Side-chain substitutions in a nanobody against inosine-5'-monophosphate dehydrogenase

The target is inosine-5'-monophosphate dehydrogenase from Planctomycetota, possibly a single domain of it: MDFQLSLSSESVGATQPDPPLATTPDEPLANVLGLLRAQKQAAVMICEGPQLVGIFTERDALKLLAAGSDLSAPVSSAMSTDLMTIAKDTTVGAAIRLMSEGGYRHLPVVDGDRSPSGVVAVRGIVHYLVEHFPDAVYTQSPSGDRPHAEREGA

The starting nanobody, numbered sequentially along its chain, is: DVQLVESGGGLVQPGGSLRLSCAASGRTSGLAAMGWFRQAPGKAREFVVAIDILGVTNDAVSLEGRFTISRDNAKNTVYLQINSLRPEDTAVYYCASSTTLDSETPGRPSEYSYWGQGTLVTVSS

This is the structural model for those sequences.
């Protein structure tokens, strides 16, 4: 299947989005930083009941640490509220365009009741592409046309 | 939250044209799609047309291209141009928006989180 066609037909669900790591708006920033470290995830979703209201990322964490911010403050004081979400069936191509054109590095995945079911990050898409389309990732047209990996034998 | 306000409805004669507007206000930075539905008296709400944040449009095939959506991103406003109006186009037209970019179901009302109050279009001689 052609690489460009695969981007338009493959869903973000196939990229194995990160599991939802969620907390509440009143959670202290120190605890949220601990969640990011402990779970090795790029983002924490902030929910009021079942509803996603914000996201707190590693980039947000770096900004707080560089500024020497008060980590006893609630995460609601520092979370991102300009949320753009995607569905599990959103195509990989659409997610890439949204990240690239909209400047989103993390896209929460929501189900039909708008509850978070996962998070797609740039690195997760890159890992998916490397694993499933290695020729498209490592081979560029200026390096010559080598369409057959099997010809690369030992 | 997002608030949607439609305008531009009214009485028109068959064969005429009408342009509806829908202005979005509030937390508009997360709007993944905006679209139009309509509901004639005694009928179910019917999908008309939608446009997503990536500029992809989807319209109901049965409407034969007479309905065109456009978006003014600077004003957070979408427009519905209705041409060659017919009496069966008489309906309340609703603007709707979604905060989730979904490539498969733009015509399902359940995919839209916010709805306007509607604007009435009446086509009669």
């Amino acid at each position: 299947m052609d690489f460009q066609l695969s981007l338009s037909s493959e869903s973000v669900g196939a990229t194995q989005p990160d599991p939802p790591l969620a907390t509440t708006p009143d959670e202290p920033l120190a605890n949220v930083l601990g969640l990011l470290r402990a779970q090795k995830q790029a983002a924490v979703m902030i929910c009021e009941g079942p509803q996603l209201v914000g996201i707190f990322t590693e980039r947000d964490a770096l900004k707080l640490l560089a500024a020497g911010s008060d980590l006893s403050a609630p995460v609601s004081s520092a979370m991102s509220t300009d949320l753009m979400t995607i569905a599990k069936d959103t195509t990989v191509g659409a997610a890439i365009r949204l990240m690239s054109e909209g400047g989103y590095r993390h896209l929460p995945v929501v189900d039909g009741d708008r509850s978070p079911s996962g998070v797609v990050a740039v690195r997760g898409i890159v890992h998916y592409l490397v694993e499933h389309f290695p020729d498209a990732v490592y081979t560029q047209s200026p390096s010559g046309d080598r369409p057959h990996a099997e010809r690369e034998g030992a | 939250d997002v608030q949607l306000v439609e305008s531009g409805g009214g009485l028109v004669q068959p064969g005429g044209s009408l342009r509806l507007s829908c202005a979005a206000s509030g937390r508009t930075s997360g709007l993944a799609a905006m679209g139009w539905f309509r509901q004639a008296p005694g009928k179910a709400r019917e999908f008309v047309v939608a446009i997503d944040i990536l500029g992809v449009t989807n319209d109901a095939v049965s409407l034969e291209g007479r309905f065109t959506i456009s978006r003014d991103n600077a004003k957070n406003t979408v427009y519905l141009q209705i041409n060659s109006l017919r009496p069966e186009d008489t309906a309340v037209y609703y603007c709707a928006s979604s905060t989730t970019l979904d490539s498969e179901t733009p015509g399902r009302p359940s995919e839209y989180s916010y709805w306007g109050q509607g604007t009435l279009v009446t086509v009669s001689s």

All structures and binding effects described here are computed predictions, not measurements.

The first variant is p.Leu31Arg + p.Ser103Ile. In the binder, Leu31 of CDR1 grazes target Met84, and Ser103 of CDR3 hydrogen-bonds to the backbone of target Asp89. The pair is predicted to be strongly deleterious, and the starting design remains the incumbent, the best so far. No reliable binding mode emerges. Isoleucine lacks serine's hydroxyl and arginine puts charge beside a nonpolar residue, so either could be responsible.

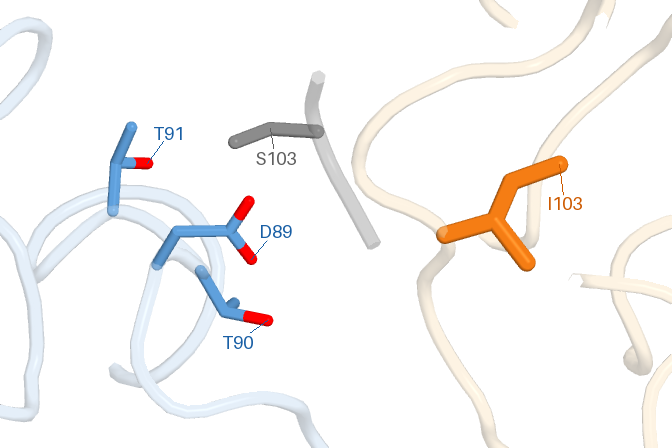
The p.Ser103Ile substitution, overlaid on the earlier pose near target Asp89, Thr90 and Thr91, with the old side chain gray, the new one orange and target residues blue. Only one of the repeated predictions is pictured each time, with dashes for its possible hydrogen bonds; the text goes by what most predictions agree on, which may be fewer bonds.

Next comes p.Thr100Asn + p.Ser113Asp, both in CDR3. Thr100 hydrogen-bonds to target Thr85 and rests against it and Ile86, Ala87 and Val110, while Ser113 brushes target Arg114. This is a much poorer predicted binder, with an uncertain placement. Threonine offers both a hydroxyl and a methyl group, and the more polar asparagine may suit these largely nonpolar surroundings badly, although its effect is not isolated.

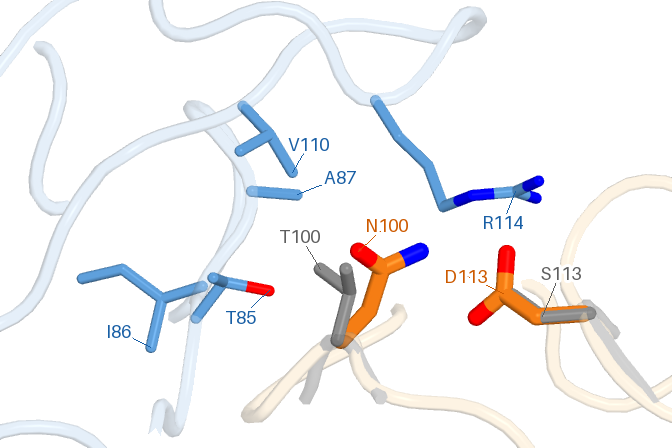
The p.Thr100Asn + p.Ser113Asp variant, overlaid on the earlier pose beside target Thr85, Ile86, Ala87, Val110 and Arg114.

The substitution p.Leu54Asn alters a CDR2 residue that lies against Ala94 and Arg97 of a target helix and hydrogen-bonds to Arg97 through its backbone. It is expected to reduce affinity sharply. The complex cannot be modelled with confidence. Since asparagine retains the backbone groups, the likely loss is leucine's hydrophobic contact with the helix.

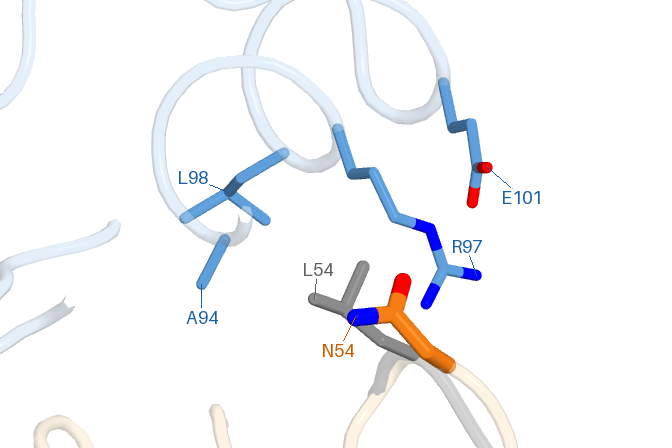
The p.Leu54Asn substitution, overlaid on the earlier pose near target Ala94, Arg97, Leu98 and Glu101.

In p.Ser29Gly + p.Ala32Pro, both changes fall in CDR1. Ser29 touches and hydrogen-bonds to target Asp82, and Ala32 sits against target Met84. The prediction is strongly deleterious, and no dependable pose results. Glycine loosens a backbone whereas proline constrains it and removes an amide hydrogen, so either might disturb the loop.

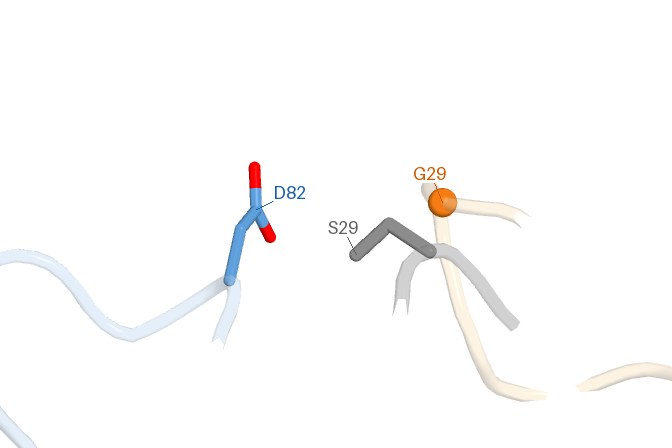
The p.Ser29Gly substitution, overlaid on the earlier pose beside target Asp82.

Variant p.Thr99Ile + p.Ser113Asp changes Thr99, whose main chain hydrogen-bonds with that of target Thr85, along with the serine bordering target Arg114. It is a poorer predicted binder. Its docking is uncertain; a larger side chain without a hydroxyl might disturb the backbone pairing, but Asp113 could also contribute.

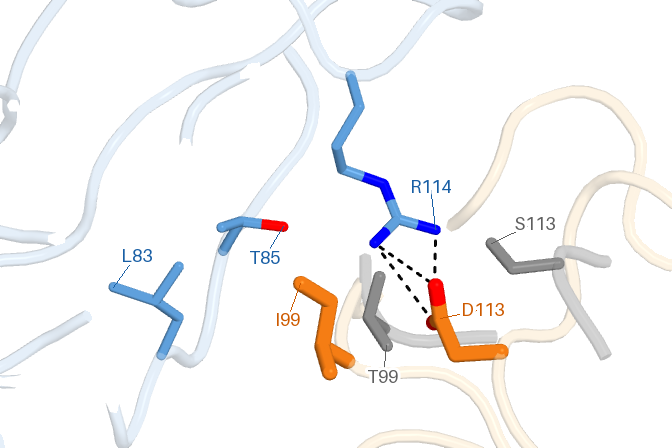
The p.Thr99Ile + p.Ser113Asp variant near target Leu83, Thr85 and Arg114.

With p.Ser29Asp, the binder's hydrogen-bonding partner for target Asp82 is replaced on its own. A large reduction in affinity is expected. The variant finds no convincing position on the target, plausibly because two neighboring carboxylates repel each other and the site has little room.

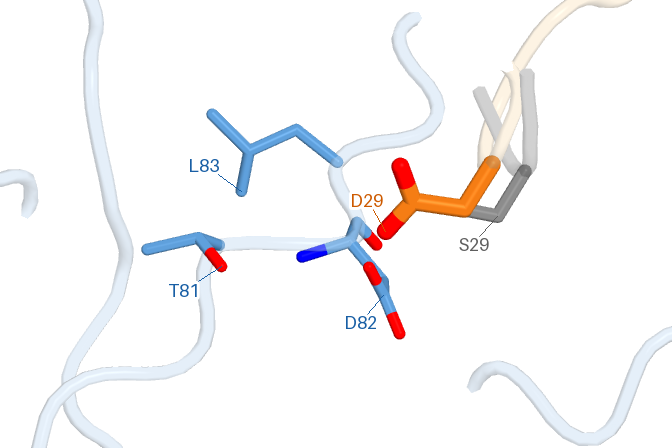
The p.Ser29Asp substitution, overlaid on the earlier pose near target Thr81, Asp82 and Leu83.

The substitution p.Asp102Ser concerns a CDR3 aspartate that touches target Ala87 and lies close to the likewise negative target Asp89. It is predicted to be beneficial, and the variant becomes the incumbent. Ser102 hydrogen-bonds to Asp89, and the binder's Ser103 gains a bond to the backbone of target Thr91. An electrostatic repulsion appears to have been exchanged for a favorable polar contact.

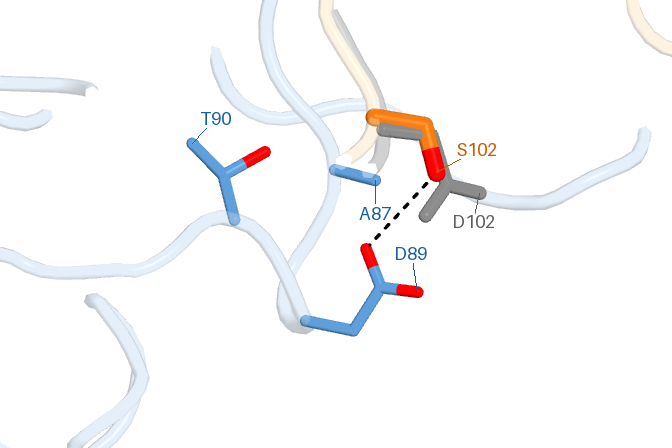
The p.Asp102Ser substitution beside target Ala87, Asp89 and Thr90.

On this background comes p.Ser29Gly + p.Ser102Arg. Ser29 hydrogen-bonds to target Asp82 and, through its backbone, to target Tyr104; Ser102 bonds to target Asp89. The result is a far better predicted binder, and both substitutions are carried forward. Gly29 uses its backbone to bond to Asp82, while Arg102 only skims the target around Asp89. The binder's Ser103 now touches and bonds to Asp89 but releases target Thr91; its Thr100 loses a bond to target Arg114, and its Glu104 no longer rests on Asp89. Positive charge near an acidic patch and a closer CDR1 approach may both help, but neither is isolated. Glycine's acceptability here shifts suspicion for the earlier CDR1 result toward Pro32.

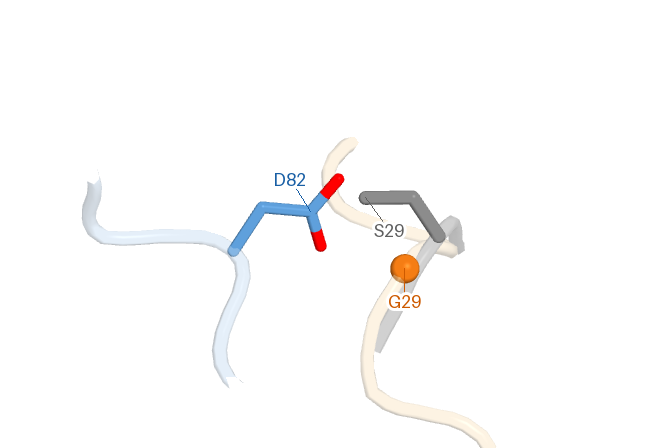
The p.Ser29Gly substitution beside target Asp82.

Next, p.Gly29Leu adds a side chain where the binder's backbone bonds to target Asp82. This is predicted to be highly deleterious. No trustworthy pose remains, which suggests that the loop passes too near the target to accommodate a bulky group.

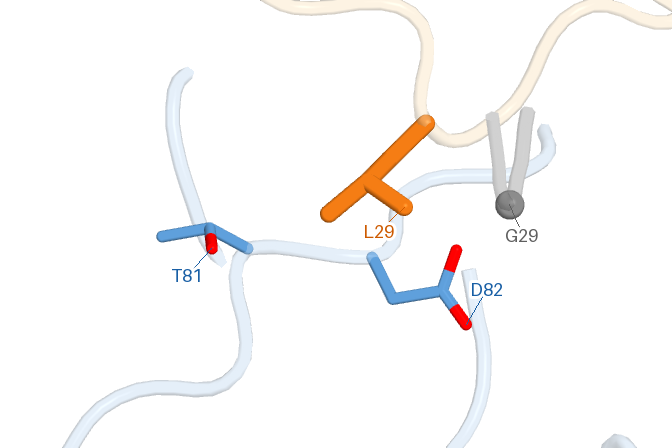
The p.Gly29Leu substitution near target Thr81 and Asp82.

The pair p.Thr99Ser + p.Ser113Asp revisits the threonine paired with the target's Thr85 backbone and the serine at the edge of target Arg114. It is predicted to be neutral, and the incumbent stands. Ser99 preserves the backbone bonds and adds a hydrogen bond to Arg114, with which Asp113 forms a salt bridge. These contacts bring no evident gain, perhaps because exposed polar groups are already well satisfied by water. Asp113 seems tolerable, pointing tentatively to Asn100 and Ile99 as the earlier liabilities.

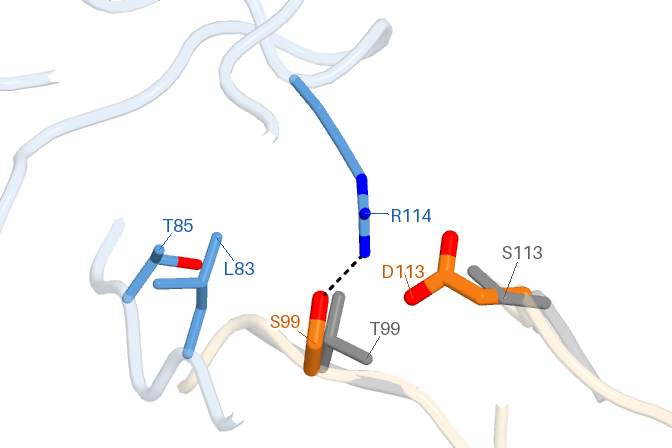
The p.Thr99Ser + p.Ser113Asp variant near target Leu83, Thr85 and Arg114.

In p.Ile53Leu, a CDR2 residue in slight contact with target Met84 and Leu98 is exchanged for its isomer. Affinity is expected to fall substantially. Leu53 actually packs more fully against both residues, so the contacts do not explain the result. Isoleucine's branching near the backbone may matter for the shape of the loop.

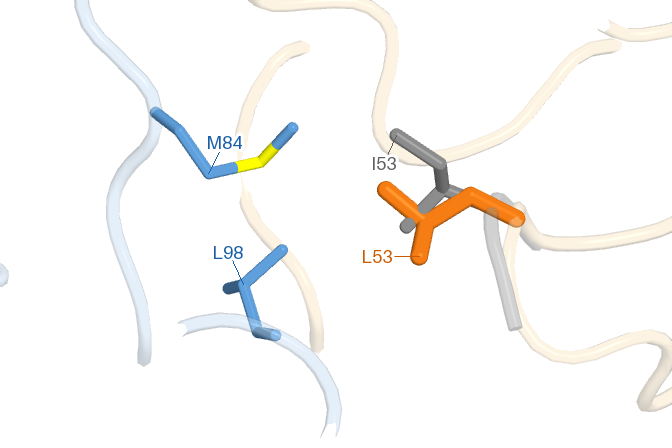
The p.Ile53Leu substitution beside target Met84 and Leu98.

Variant p.Arg27Tyr + p.Ser103Leu replaces a CDR1 arginine that hydrogen-bonds to target Thr81 and the serine that touches and bonds to target Asp89. It is a markedly poorer predicted binder and cannot be placed reliably. As in the first variant, a hydrophobic residue at binder position 103 would face a carboxylate, though losing Arg27 could matter as much.

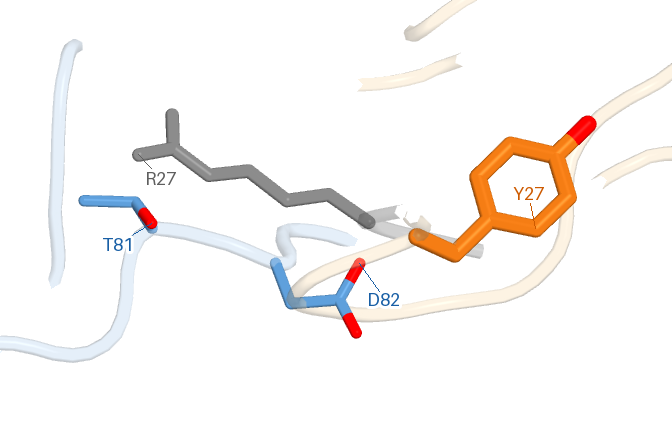
The p.Arg27Tyr substitution, overlaid on the earlier pose near target Thr81 and Asp82.

The combination p.Leu54Tyr + p.Thr99Val alters the leucine against target Ala94 and Arg97 and the threonine paired with target Thr85. Its predicted effect is strongly deleterious. Tyr54 lies against target Arg97 and Leu98 and bonds to the Leu98 backbone, but the Ala94 contact and the bond to Arg97 are gone. Val99 keeps the backbone pairing and touches target Arg114. The ring may fit the helix poorly, or the hydroxyl at position 99 may be missed.

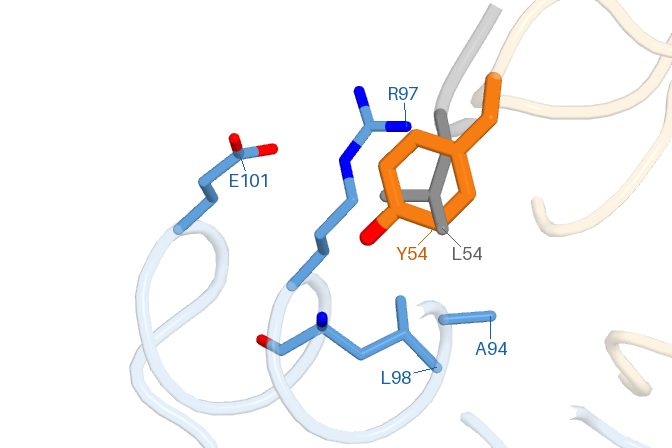
The p.Leu54Tyr substitution near target Ala94, Arg97, Leu98 and Glu101.

The substitution p.Gly30Phe affects another CDR1 glycine whose backbone bonds to target Asp82. It is expected to reduce affinity. Phe30 contacts target Asp82, Leu83 and Tyr104, and the binder's Arg27 gains a salt bridge to Asp82, but the backbone bonds from positions 29 and 30 to that aspartate disappear. The added packing apparently cannot compensate for a rearranged loop.

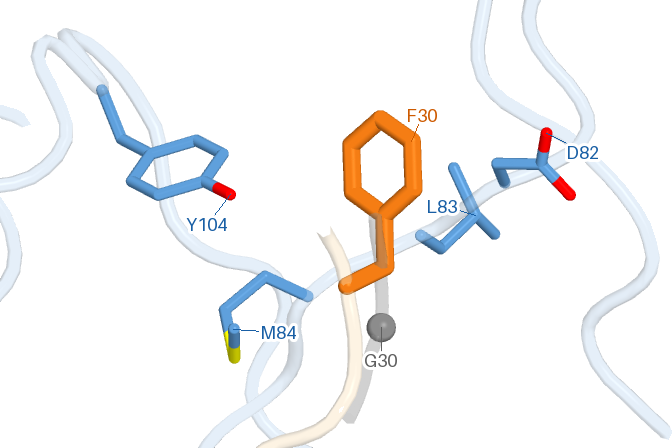
The p.Gly30Phe substitution among target Asp82, Leu83, Met84 and Tyr104.

In p.Gly29Tyr + p.Leu101Glu, the glycine bonded to target Asp82 changes together with CDR3 Leu101. This leucine's backbone bonds to target Thr85, Ala87 and Thr90, and its side chain meets target Thr90 and Leu98. The variant is a far poorer predicted binder, without a well-defined pose. Crowding at position 29 and burial of a charge at position 101 are both plausible causes.

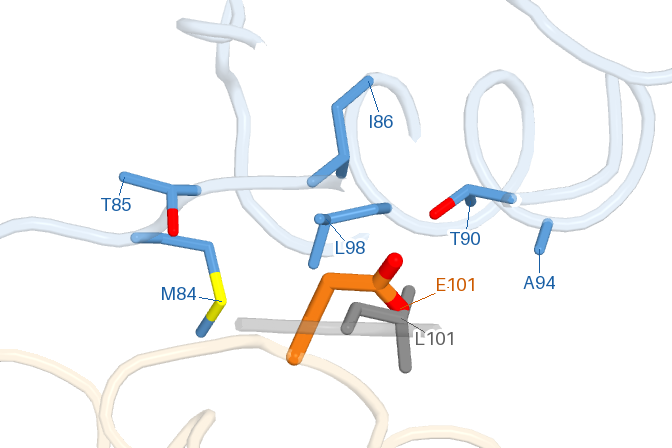
The p.Leu101Glu substitution, overlaid on the earlier pose among target Met84, Thr85, Ile86, Thr90, Ala94 and Leu98.

With p.Gly30Lys + p.Ser103Asn, the binder changes residues that hydrogen-bond to target Asp82 and Asp89, respectively. The pair is predicted to be deleterious. Lys30 only grazes target Thr81, Asp82 and Leu83, forming no salt bridge, and Asn103 touches Asp89 without bonding to it. Both original bonds are lost, suggesting that suitable charge or polarity is insufficient without suitable geometry.

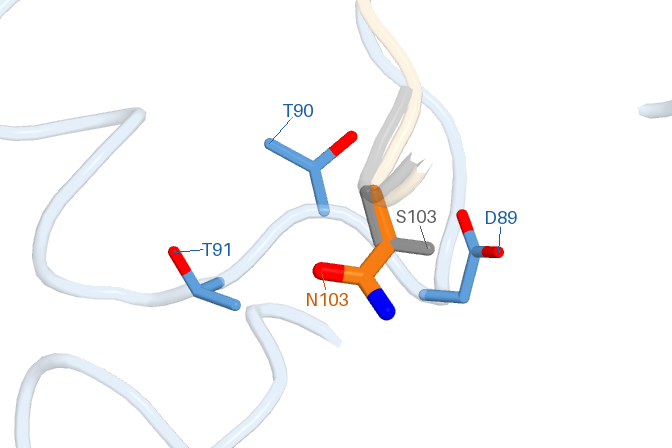
The p.Ser103Asn substitution near target Asp89, Thr90 and Thr91.

Variant p.Val56Ser + p.Leu101Phe joins a change at a CDR2 valine with no persistent target contact to one at the leucine against target Thr90 and Leu98. It is expected to enhance affinity and becomes the incumbent. Phe101 keeps the backbone bonds and extends its packing to target Ile86 and Ala94. The binder's Ile53 settles against target Met84 and its Leu54 against target Leu98, although its Ser103 loses a bond to target Asp89. Fuller occupation of a hydrophobic hollow is a likely explanation, but Ser56, which makes no steady contact either, could contribute indirectly.

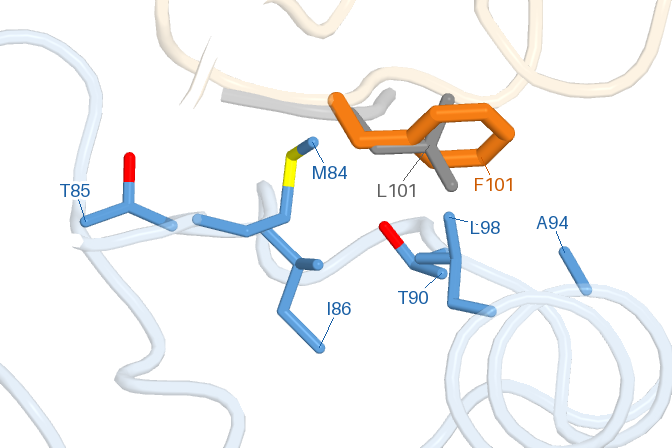
The p.Leu101Phe substitution among target Met84, Thr85, Ile86, Thr90, Ala94 and Leu98.

The pair p.Ser98Leu + p.Arg102Asp changes a CDR3 serine without lasting target contact and the arginine that skims target Ala87, Asp89 and Thr90. A poorer predicted binder results, and neither substitution is kept. The binder's new Leu98 stays clear of the target, while Asp102 touches Ala87 and again brings negative charge near Asp89. Binder Thr100 loses contact with Ala87, and Phe101 its bond to Thr90. Renewed repulsion would agree with the earlier predicted benefit of removing this aspartate, though the leucine may also affect the loop.

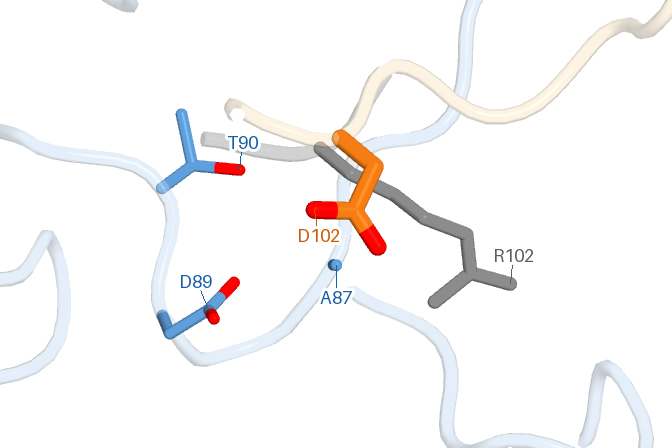
The p.Arg102Asp substitution beside target Ala87, Asp89 and Thr90.

The best design overall carries p.Ser29Gly + p.Val56Ser + p.Leu101Phe + p.Asp102Arg. It has a confidently modelled interface and is a far better predicted binder than the starting nanobody. Its sequence is: DVQLVESGGGLVQPGGSLRLSCAASGRTGGLAAMGWFRQAPGKAREFVVAIDILGSTNDAVSLEGRFTISRDNAKNTVYLQINSLRPEDTAVYYCASSTTFRSETPGRPSEYSYWGQGTLVTVSS

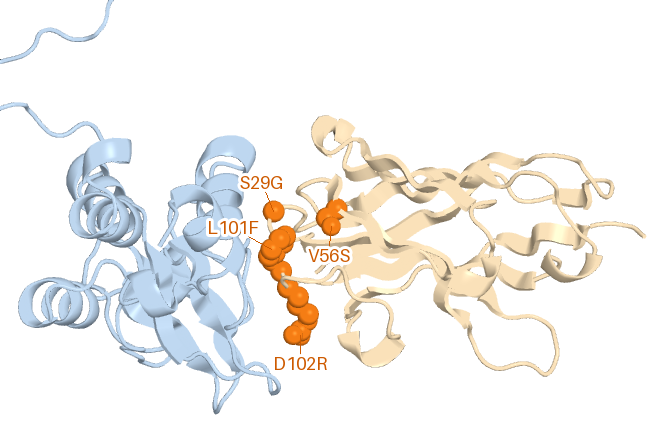
The whole final complex, with the target pale blue, the binder pale orange and side chains that differ from the start as orange spheres.

For this target, the predictions favor a CDR3 whose backbone at positions 99 and 101 bonds along the target loop at Thr85, Ala87 and Thr90. Binder position 99 suits threonine or serine, within hydrogen-bonding reach of target Arg114. Thr100 supplies a hydroxyl for target Thr85 and a nonpolar surface for Ile86, Ala87 and Val110. Position 101 suits a large hydrophobic side chain, with phenylalanine reaching target Ile86, Thr90, Ala94 and Leu98. Beside it, the binder's Leu54 covers the helix and its Ile53 and Ala32 meet target Met84; even a conservative replacement of Ile53 is disfavored.

At the acidic edges, the predictions favor small residues at binder positions 29 and 30, where glycines let the backbone approach target Asp82, and arginine or serine at 102 with serine at 103 near target Asp89. They disfavor negative charge facing either aspartate, bulk at positions 29 and 30, and asparagine in place of Leu54. Less certainly, since these changes came only in pairs, they disfavor proline at 32, charge at 101 and hydrophobic residues at 99 or 103. Added contacts, even a salt bridge, do not by themselves assure higher predicted affinity.